# Fitting a minibinder to a viral short tail fiber protein

A protein surface that mixes charged and oily side chains poses a chemical problem. Covering its hydrocarbon can favor association, but polar groups stripped of water need new partners. A 66-residue minibinder faced that problem on a viral short tail fiber protein. All structures and binding changes described here were computed, and none was measured in the lab.

Target sequence: MNLQLLEQWHLLSTSERRAKLVEIELACKSVESEAGVAIEPKVYTADGVYAREIFIPKGTALVGEIHLKAQINVVSKGKIRVATEEGVREISAPCTFVSPAGTKRAGYVLEDTVWTTFLPTDKVSDEEVYKEFIAPDYETLDKQLENKECHSLQQQS

Starting binder: DEEVERELNSMDLVDFILYRKAIVRREMRRHGIPLSDPESSSRSRGAWLYAVLLSSEAIEALRQRQ

In silico complex, binder last:
């Protein structure tokens, strides 16, 4: 089921992969409100670390918003196939790995999966951490990259 | 159901997600899961992601967890 997209992912250019990730997100948004099921993360905080743990049942497709900074990830249970602009990877628990800054991930859950993301921050509020770590789209991400070149004065506000 | 599942297995992921909307709605009614509950909306504000149930196994897993 739906393996054709993942089988063809390697044939896509980087820009096509970004476009497909956005397409997946728009499709998920268009049906998510009518499906009536929310995934609620468990949040843990300690000095300098904010962790988010989610449970995702087998047969779920998901797409995350873009992470502005690198983060540590642990898949502690299950199996999931993940597509990014870099390619497709199948992750089987137990697995610990780093995702680089600018990563947007789409996934298909092959076995009931527990995934925890660890973010380096002293903030404990979901809203403040979201603002620090999440870009809602590639345009926002790309503007952040331009600001590293000291071009932030062009954007003013 | 089996006829629909066979057709769904031949779709790409984007088309499957868009098609699944009708199937999810039908399956939720068959299992007595309310569709119009605003609290059951799966816009995962706290999860920073969007998720769609694509299979009957996923629906059953969520029901057993609840």
């Amino acid at each position: 089921m739906n393996l054709q997209l993942l089988e063809q992912w390697h044939l896509l250019s980087t820009s096509e992969r970004r476009a497909k990730l956005v397409e997946i997100e728009l499709a998920c948004k268009s049906v998510e409100s009518e499906a009536g099921v929310a995934i609620e993360p468990k949040v843990y905080t300690a000095d300098g670390v904010y962790a988010r743990e989610i449970f995702i049942p087998k047969g779920t497709a998901l797409v995350g918003e873009i992470h502005l900074k690198a983060q540590i990830n642990v898949v502690s249970k299950g199996k999931i196939r993940v597509a990014t602009e870099e390619g497709v990877r199948e992750i089987s628990a137990p697995c610990t790995f780093v995702s680089p800054a600018g990563t947007k991930r789409a996934g298909y859950v092959l076995e009931d999966t527990v995934w925890t993301t660890f973010l380096p921050t002293d903030k404990v509020s979901d809203e403040e951490v979201y603002k620090e770590f999440i870009a809602p789209d590639y345009e926002t991400l790309d503007k952040q990259l331009e600001n590293k070149e000291c071009h932030s004065l062009q954007q003013q506000s | 159901d089996e006829e629909v599942e066979r057709e769904l297995n031949s779709m790409d992921l984007v088309d499957f997600i868009l098609y699944r909307k009708a199937i999810v709605r039908r399956e939720m009614r068959r299992h007595g899961i309310p569709l119009s509950d605003p609290e059951s909306s799966s816009r995962s504000r706290g999860a920073w992601l969007y998720a769609v149930l694509l299979s009957s196994e996923a629906i059953e897993a969520l029901r057993q967890r609840q």

Each step altered the parent sequence, meaning the best design so far. Changed residues always belong to the binder, and the residues they touch belong to the target. The starting design had no reliably modelled position on the target.

## Step 1: Ala47 to Gln

Ala47 lay in a loop, with no assignable contacts. The interaction made by the Gln variant was predicted to keep the strength of the parent's. Gln47 hydrogen-bonded to target Glu65 through its backbone, which requires no particular side chain. The change was not kept.

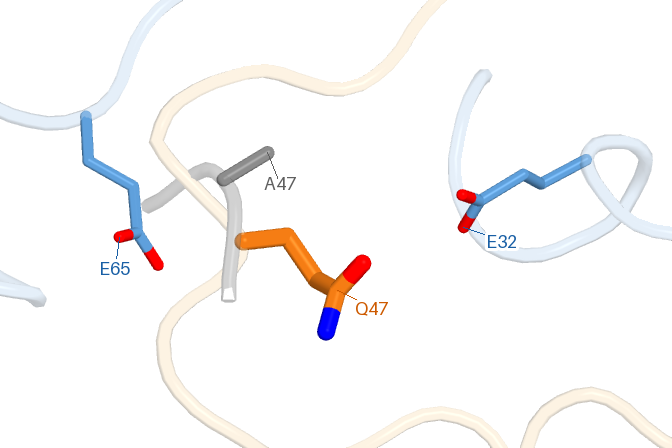
Ala47 to Gln near Glu32 and Glu65, with the old binder overlaid on the new pose; close-ups show the old side chain gray, the new one orange and target residues blue. Here and below, any dashes link polar atoms that lie close in one sampled model; the text goes by what most predictions agree on, which may be fewer bonds.

## Step 2: Ile17 to Pro and Ser44 to Met

Neither Ile17, in the second helix, nor Ser44, in a loop, had known partners. One would have expected this variant to bind more weakly than the parent, and it was dropped. Its placement remained uncertain. Proline may have disturbed the helix, but the two effects could not be separated.

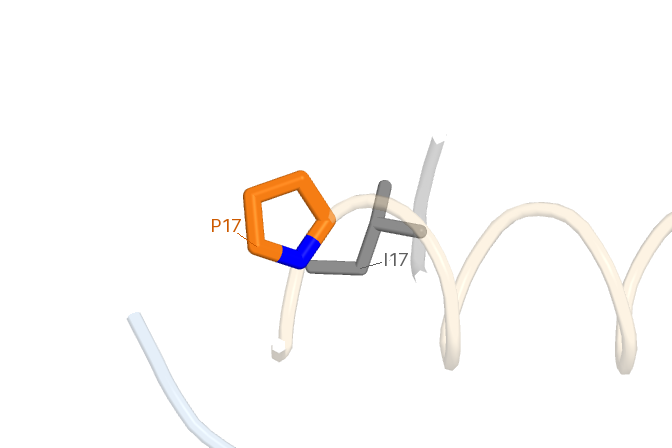
Ile17 to Pro, with the old binder overlaid on the new pose and no target residue close enough to draw.

## Step 3: Ala47 to Ser

The parent still carried loop residue Ala47, without defined contacts. With Ser there, the binder was predicted to grip about as tightly as before. Ser47 only grazed target Glu65 and Tyr130, so a second polar side chain here offered no evident advantage. Ala stayed.

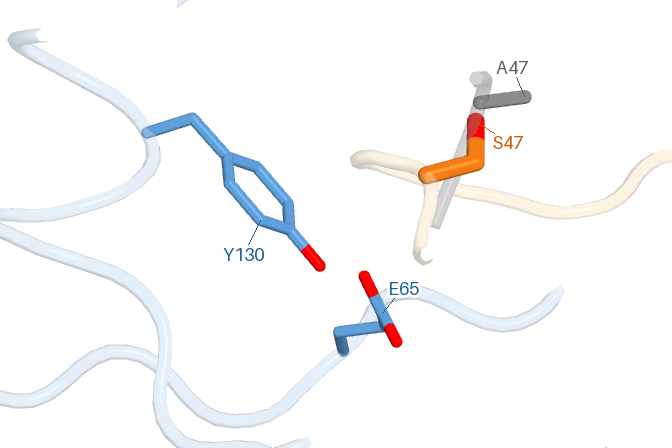
Ala47 to Ser near Glu65 and Tyr130, with the old binder overlaid on the new pose.

## Step 4: Asn9 to Glu

Asn9, in the first helix, had no established partner. The change was predicted to leave the binder just as able to bind. The added charge brought no dependable docking and was not retained.

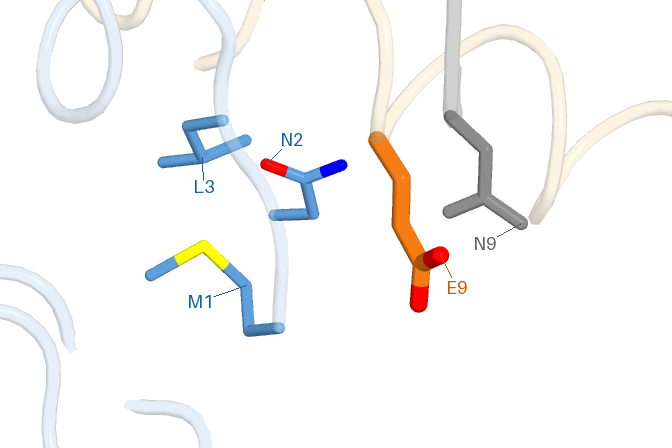
Asn9 to Glu, with target Met1, Asn2 and Leu3.

## Step 5: Phe16 to Tyr and Arg43 to Asn

Contacts were likewise undefined for Phe16, in the second helix, and Arg43, in a loop. The modelled interaction kept roughly the parent's strength. Adding a hydroxyl and removing a charge left the placement unresolved, and the parent stood.

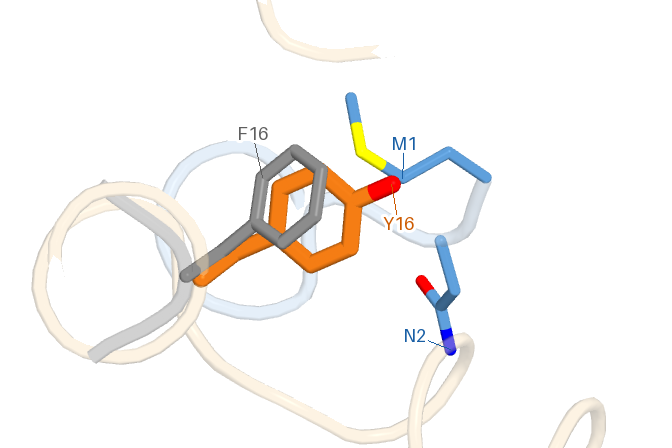
Phe16 to Tyr, with target Met1 and Asn2.

## Step 6: Leu49 to Phe

Leu49 sat in the binder's strand, with no identifiable partners. One would have expected the Phe variant to bind more tightly, and it became the parent sequence. The binder now docked credibly, with the ring against target Ile39, Ile54 and Leu62. Covering this oily patch probably supplied an anchor.

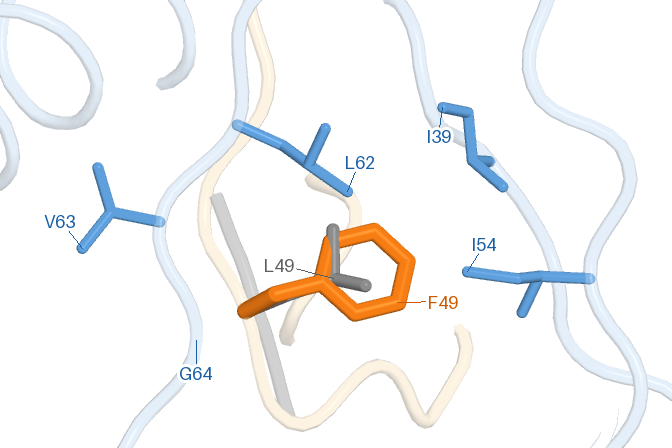
Leu49 to Phe, with target Ile39, Ile54 and Leu62.

## Step 7: Asp37 to Tyr and Arg65 to Tyr

Both were loop residues. Asp37 had no persistent partner, while Arg65 rested on target Phe55, near the similarly charged Lys42. The predicted grip stayed about the same, so neither change was kept.

Tyr37 found no partner either, and Tyr65 retained Phe55 without the charge repulsion. Binder Leu62 and Arg63 reached target Val37 as binder Leu53 left it, perhaps an even trade.

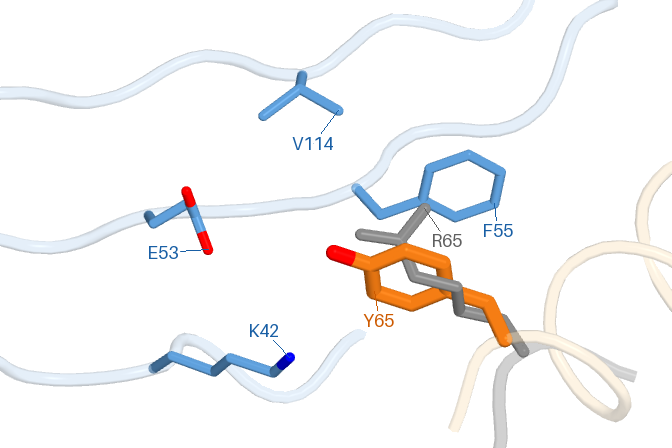
Arg65 to Tyr, with target Lys42 and Phe55.

## Step 8: Ser41 to Ala and Leu53 to Phe

Loop residue Ser41 touched target Glu32, and strand residue Leu53 touched Val37, Pro57 and Thr60. The pair was predicted to leave the binder less able to bind, and was discarded.

Phe53 met Ala35, Val37, Ile39 and Thr60, but Ala41 lost contact, and binder Ser42 lost its hydrogen bonds to Glu32 and Ile39. Those losses may have outweighed a new salt bridge from binder Arg43 to target Glu40.

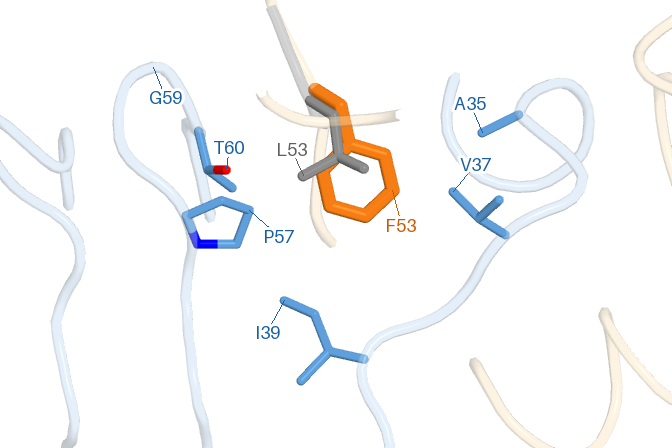
Leu53 to Phe, with target Ala35, Val37, Ile39 and Thr60.

## Step 9: Asp12 to Thr

Asp12, in a loop, leaned on target Leu5. The variant's computed interaction about matched the parent's. Thr12 merely brushed Leu5, and new packing elsewhere against target Val31, Glu34 and Ala35 brought no clear benefit. Asp remained.

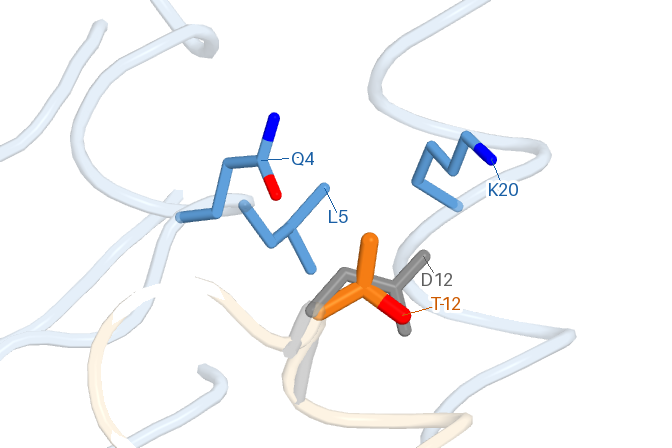
Asp12 to Thr, with target Gln4, Leu5 and Lys20.

## Step 10: Val14 to Ala

Val14, in the second helix, lay against target Glu23 and Ile24. One would have expected tighter binding from the Ala variant, which became the parent sequence.

Ala14 kept both partners, while binder Met28 reached Glu34 and binder Ala58 reached Pro57. However, a hydrogen bond was lost and like charges drew together, so the contacts did not clearly explain the gain. Alanine suits helices better than β-branched valine, which may have helped.

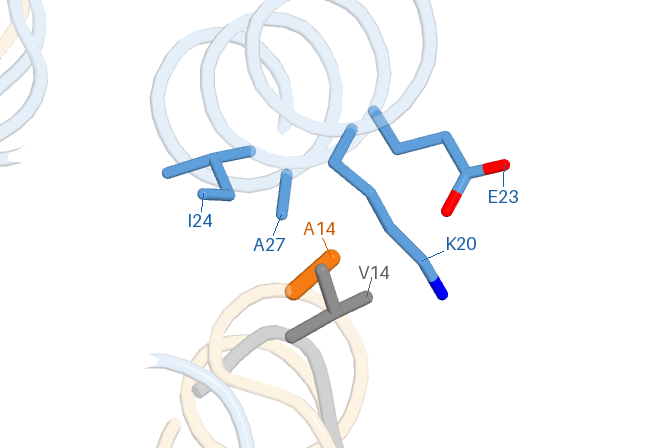
Val14 to Ala, with target Glu23 and Ile24.

## Step 11: Gly46 to Trp and Ala58 to Tyr

The backbone of loop residue Gly46 hydrogen-bonded to target Arg52, and Ala58, in the third helix, touched Pro57. With both changes, the binder was predicted to grip far more loosely, and they were dropped. No trustworthy docking remained. Either ring might have been too bulky, or the loop might have needed glycine's flexibility.

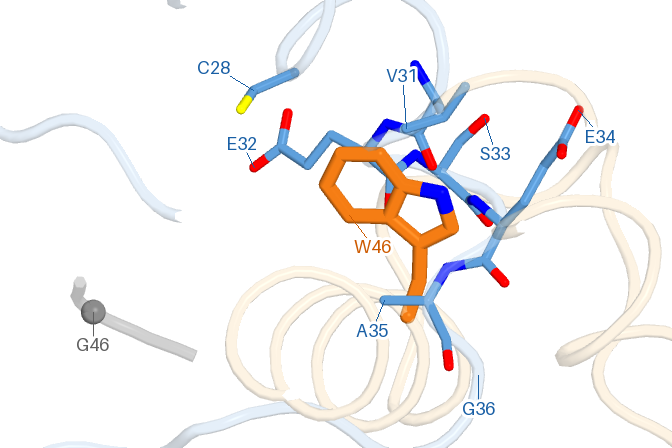
Gly46 to Trp near target Val31, Glu32 and Ala35, with the variant overlaid on the earlier pose.

## Step 12: Lys21 to Ile and Leu53 to Ile

Lys21, in the second helix, touched target Val31, while Leu53 still met Val37, Pro57 and Thr60. These changes were predicted to leave the binder far better able to bind, and both entered the parent sequence.

The binder shifted on the target. Ile21 nestled against Ala27, Cys28 and Val31. Ile53 contacted Ala35, Val37 and Gly59, forming a backbone hydrogen bond with Ala35. Binder Leu13 moved from Ile24 to Arg81, Val82 and Ala83, and binder Asp12 left both Lys20 and Glu23. Isoleucine plausibly suited the apolar patch at one site and the strand conformation at the other, though neither change was tested alone.

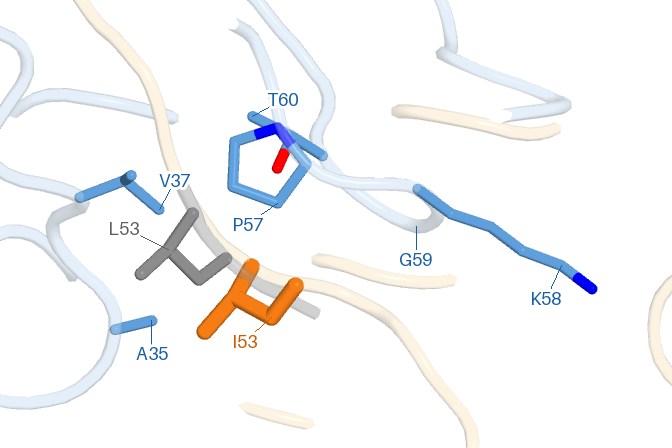
Leu53 to Ile, with target Ala35, Val37 and Gly59.

## Step 13: Asp15 to Glu and Phe49 to Tyr

Asp15, in the second helix, formed a salt bridge with target Lys20, and Phe49 covered Ile39, Ile54 and Leu62. The modelled interaction held about the same strength, and the parent stood. Tyr49 covered the same patch while Glu15 lost the bridge, suggesting that this ion pair was dispensable.

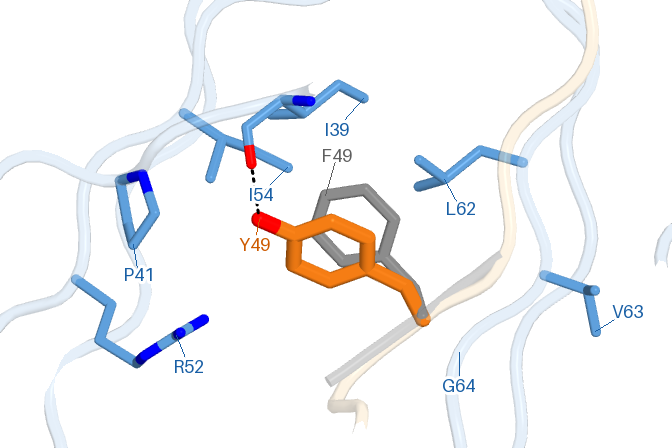
Phe49 to Tyr, with target Ile39, Ile54 and Leu62.

## Step 14: Ile17 to Leu

Ile17 now rested on target Ala61. One would have expected the Leu variant to bind about as tightly. Leu17 met Ile24 and Tyr108 instead, and binder Tyr50 lost its packing on Val63. This apparently even exchange was not kept.

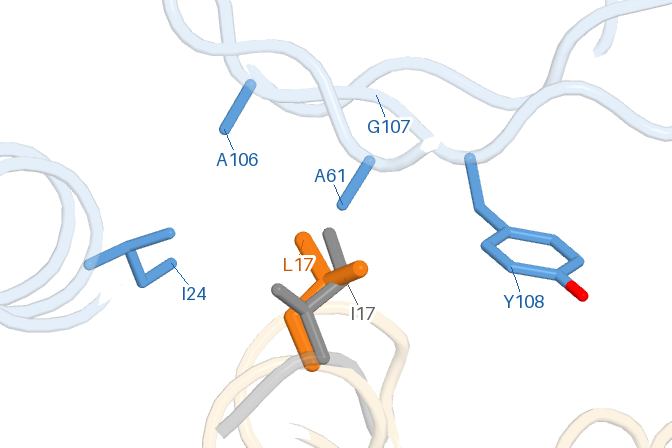
Ile17 to Leu, with target Ile24, Ala61 and Tyr108.

## Step 15: Ile21 to Lys and Tyr50 to Met

Ile21 covered target Ala27, Cys28 and Val31. Strand residue Tyr50 touched Glu25, Lys29 and Val63, pairing with the backbone of Val63. The predicted grip was far looser, and the pair was discarded.

The binder no longer had a dependable placement. Earlier parents had docked with Lys21, so losing the Tyr50 ring may have added to any cost of restoring the charge.

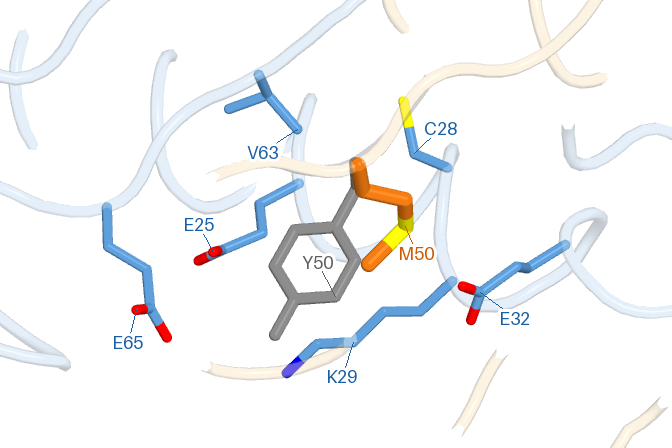
Tyr50 to Met, with target Glu25, Lys29 and Val63.

## Step 16: Leu13 to Ile

Leu13, in the second helix, lay on target Arg81, Val82 and Ala83. The change was predicted to leave binding ability about equal. Ile13 kept Arg81 and Ala83 and exchanged Val82 for Val88 and Tyr108, so either isomer seemed to fit. Leu stayed.

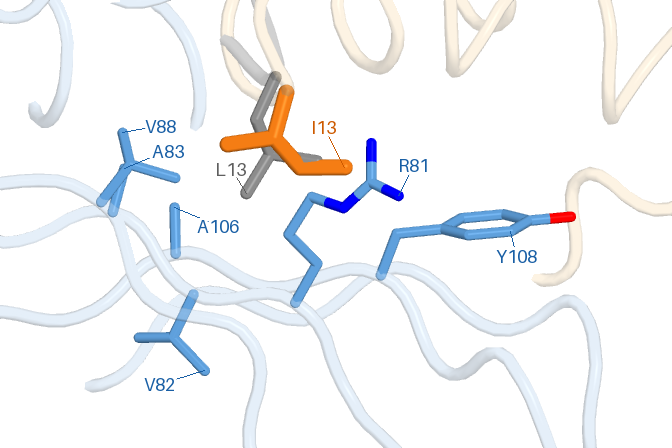
Leu13 to Ile, with target Arg81, Ala83, Val88 and Tyr108.

## Step 17: Ile17 to Thr and Phe49 to Met

Ile17 touched target Ala61, and Phe49 touched Ile39, Ile54 and Leu62. The variant's interaction was predicted to gain strength, and it became the parent sequence.

Thr17 only skimmed Ile24 and Ala61. Met49 retained Ile54 and Leu62, while binder Ala47 took over Ile39, binder Arg43 reached Ala38, and binder Tyr50 lost its packing on Val63. Flexible methionine may have let the neighboring loop settle, but neither change could be credited separately.

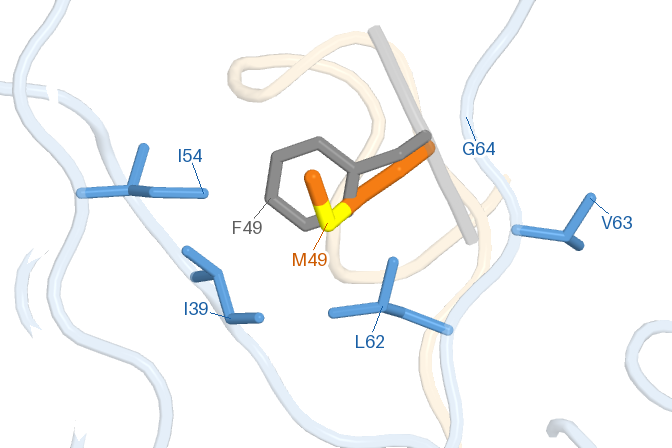
Phe49 to Met, with target Ile39, Ile54 and Leu62.

## Step 18: Ser44 to Ala and Leu54 to Val

Both lay in loops. Ser44 hydrogen-bonded to the backbone of target Val37 and Ile39, while Leu54 touched Ala61 and paired with the backbone of Gly59. One would have expected far weaker binding, and the changes were dropped. The docking became unreliable, possibly through loss of the serine hydroxyl, the leucine's reach, or both.

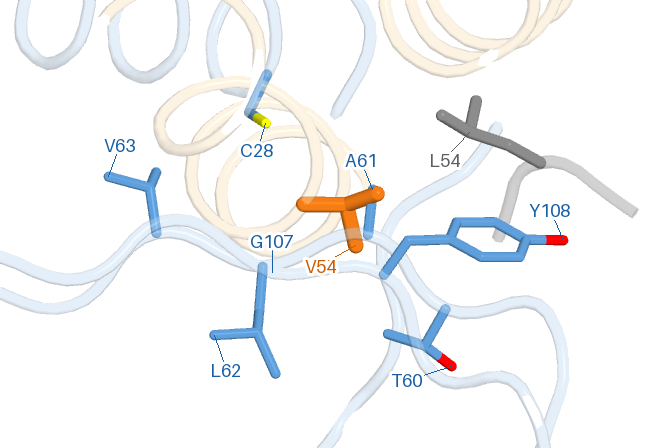
Leu54 to Val near target Thr60, Ala61 and Leu62, with the variant overlaid on the earlier pose.

## Step 19: Ile21 to Asp

Ile21 still covered target Ala27, Cys28 and Val31. With Asp alone substituted, the binder was predicted to grip far more loosely, so Ile stayed. No credible placement survived, probably because a short carboxylate would shed water against this apolar patch without gaining a partner.

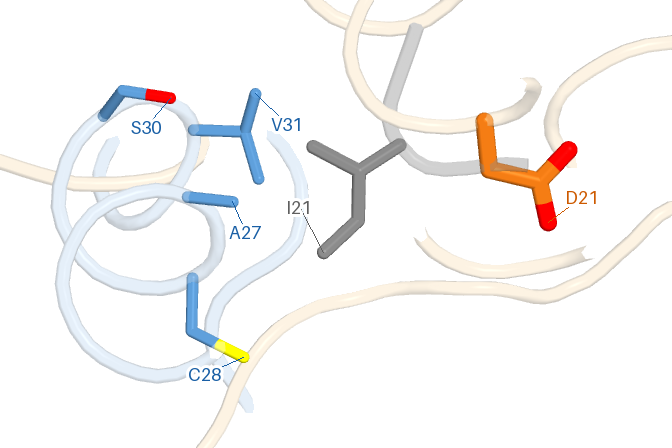
Ile21 to Asp near target Ala27, Cys28 and Val31, with the variant overlaid on the earlier pose.

## The resulting design

The best design came from step 17 and carried Val14 to Ala, Ile17 to Thr, Lys21 to Ile, Leu49 to Met and Leu53 to Ile. It was predicted to bind far better than the start, through a confidently modelled interface.

Final binder: DEEVERELNSMDLADFTLYRIAIVRREMRRHGIPLSDPESSSRSRGAWMYAVILSSEAIEALRQRQ

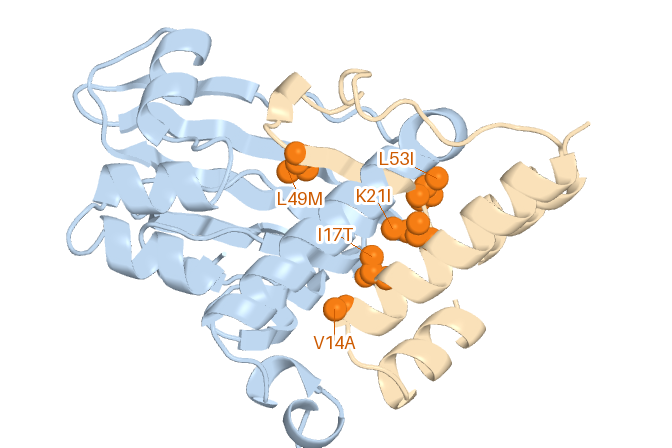
The final complex, with the target pale blue, the binder pale orange and side chains differing from the start as orange spheres.

## What this target wants from a binder

The predictions favored an extended segment, binder residues 50 to 55, making backbone hydrogen bonds to target Ala35, Val37, Gly59, Ala61 and Val63. Side chains around it covered apolar surface: Met or Phe at 49 on Ile54 and Leu62, Ile53 on Ala35 and Val37, and Ile21 on Ala27, Cys28 and Val31. Small Ala was favored over Val at 14, while Leu and Ile served similarly at 13. Binder Trp48, never varied, lay against target Arg52, Leu119, Val129, Tyr130 and Ile134.

Above all, the predictions argued against Asp at binder position 21. Evidence from paired changes, which is less certain, also favored preserving Gly46 and Ala58, the Ser44 hydroxyl, the Tyr50 ring and Leu54, and avoiding Pro at 17 and Phe at 53.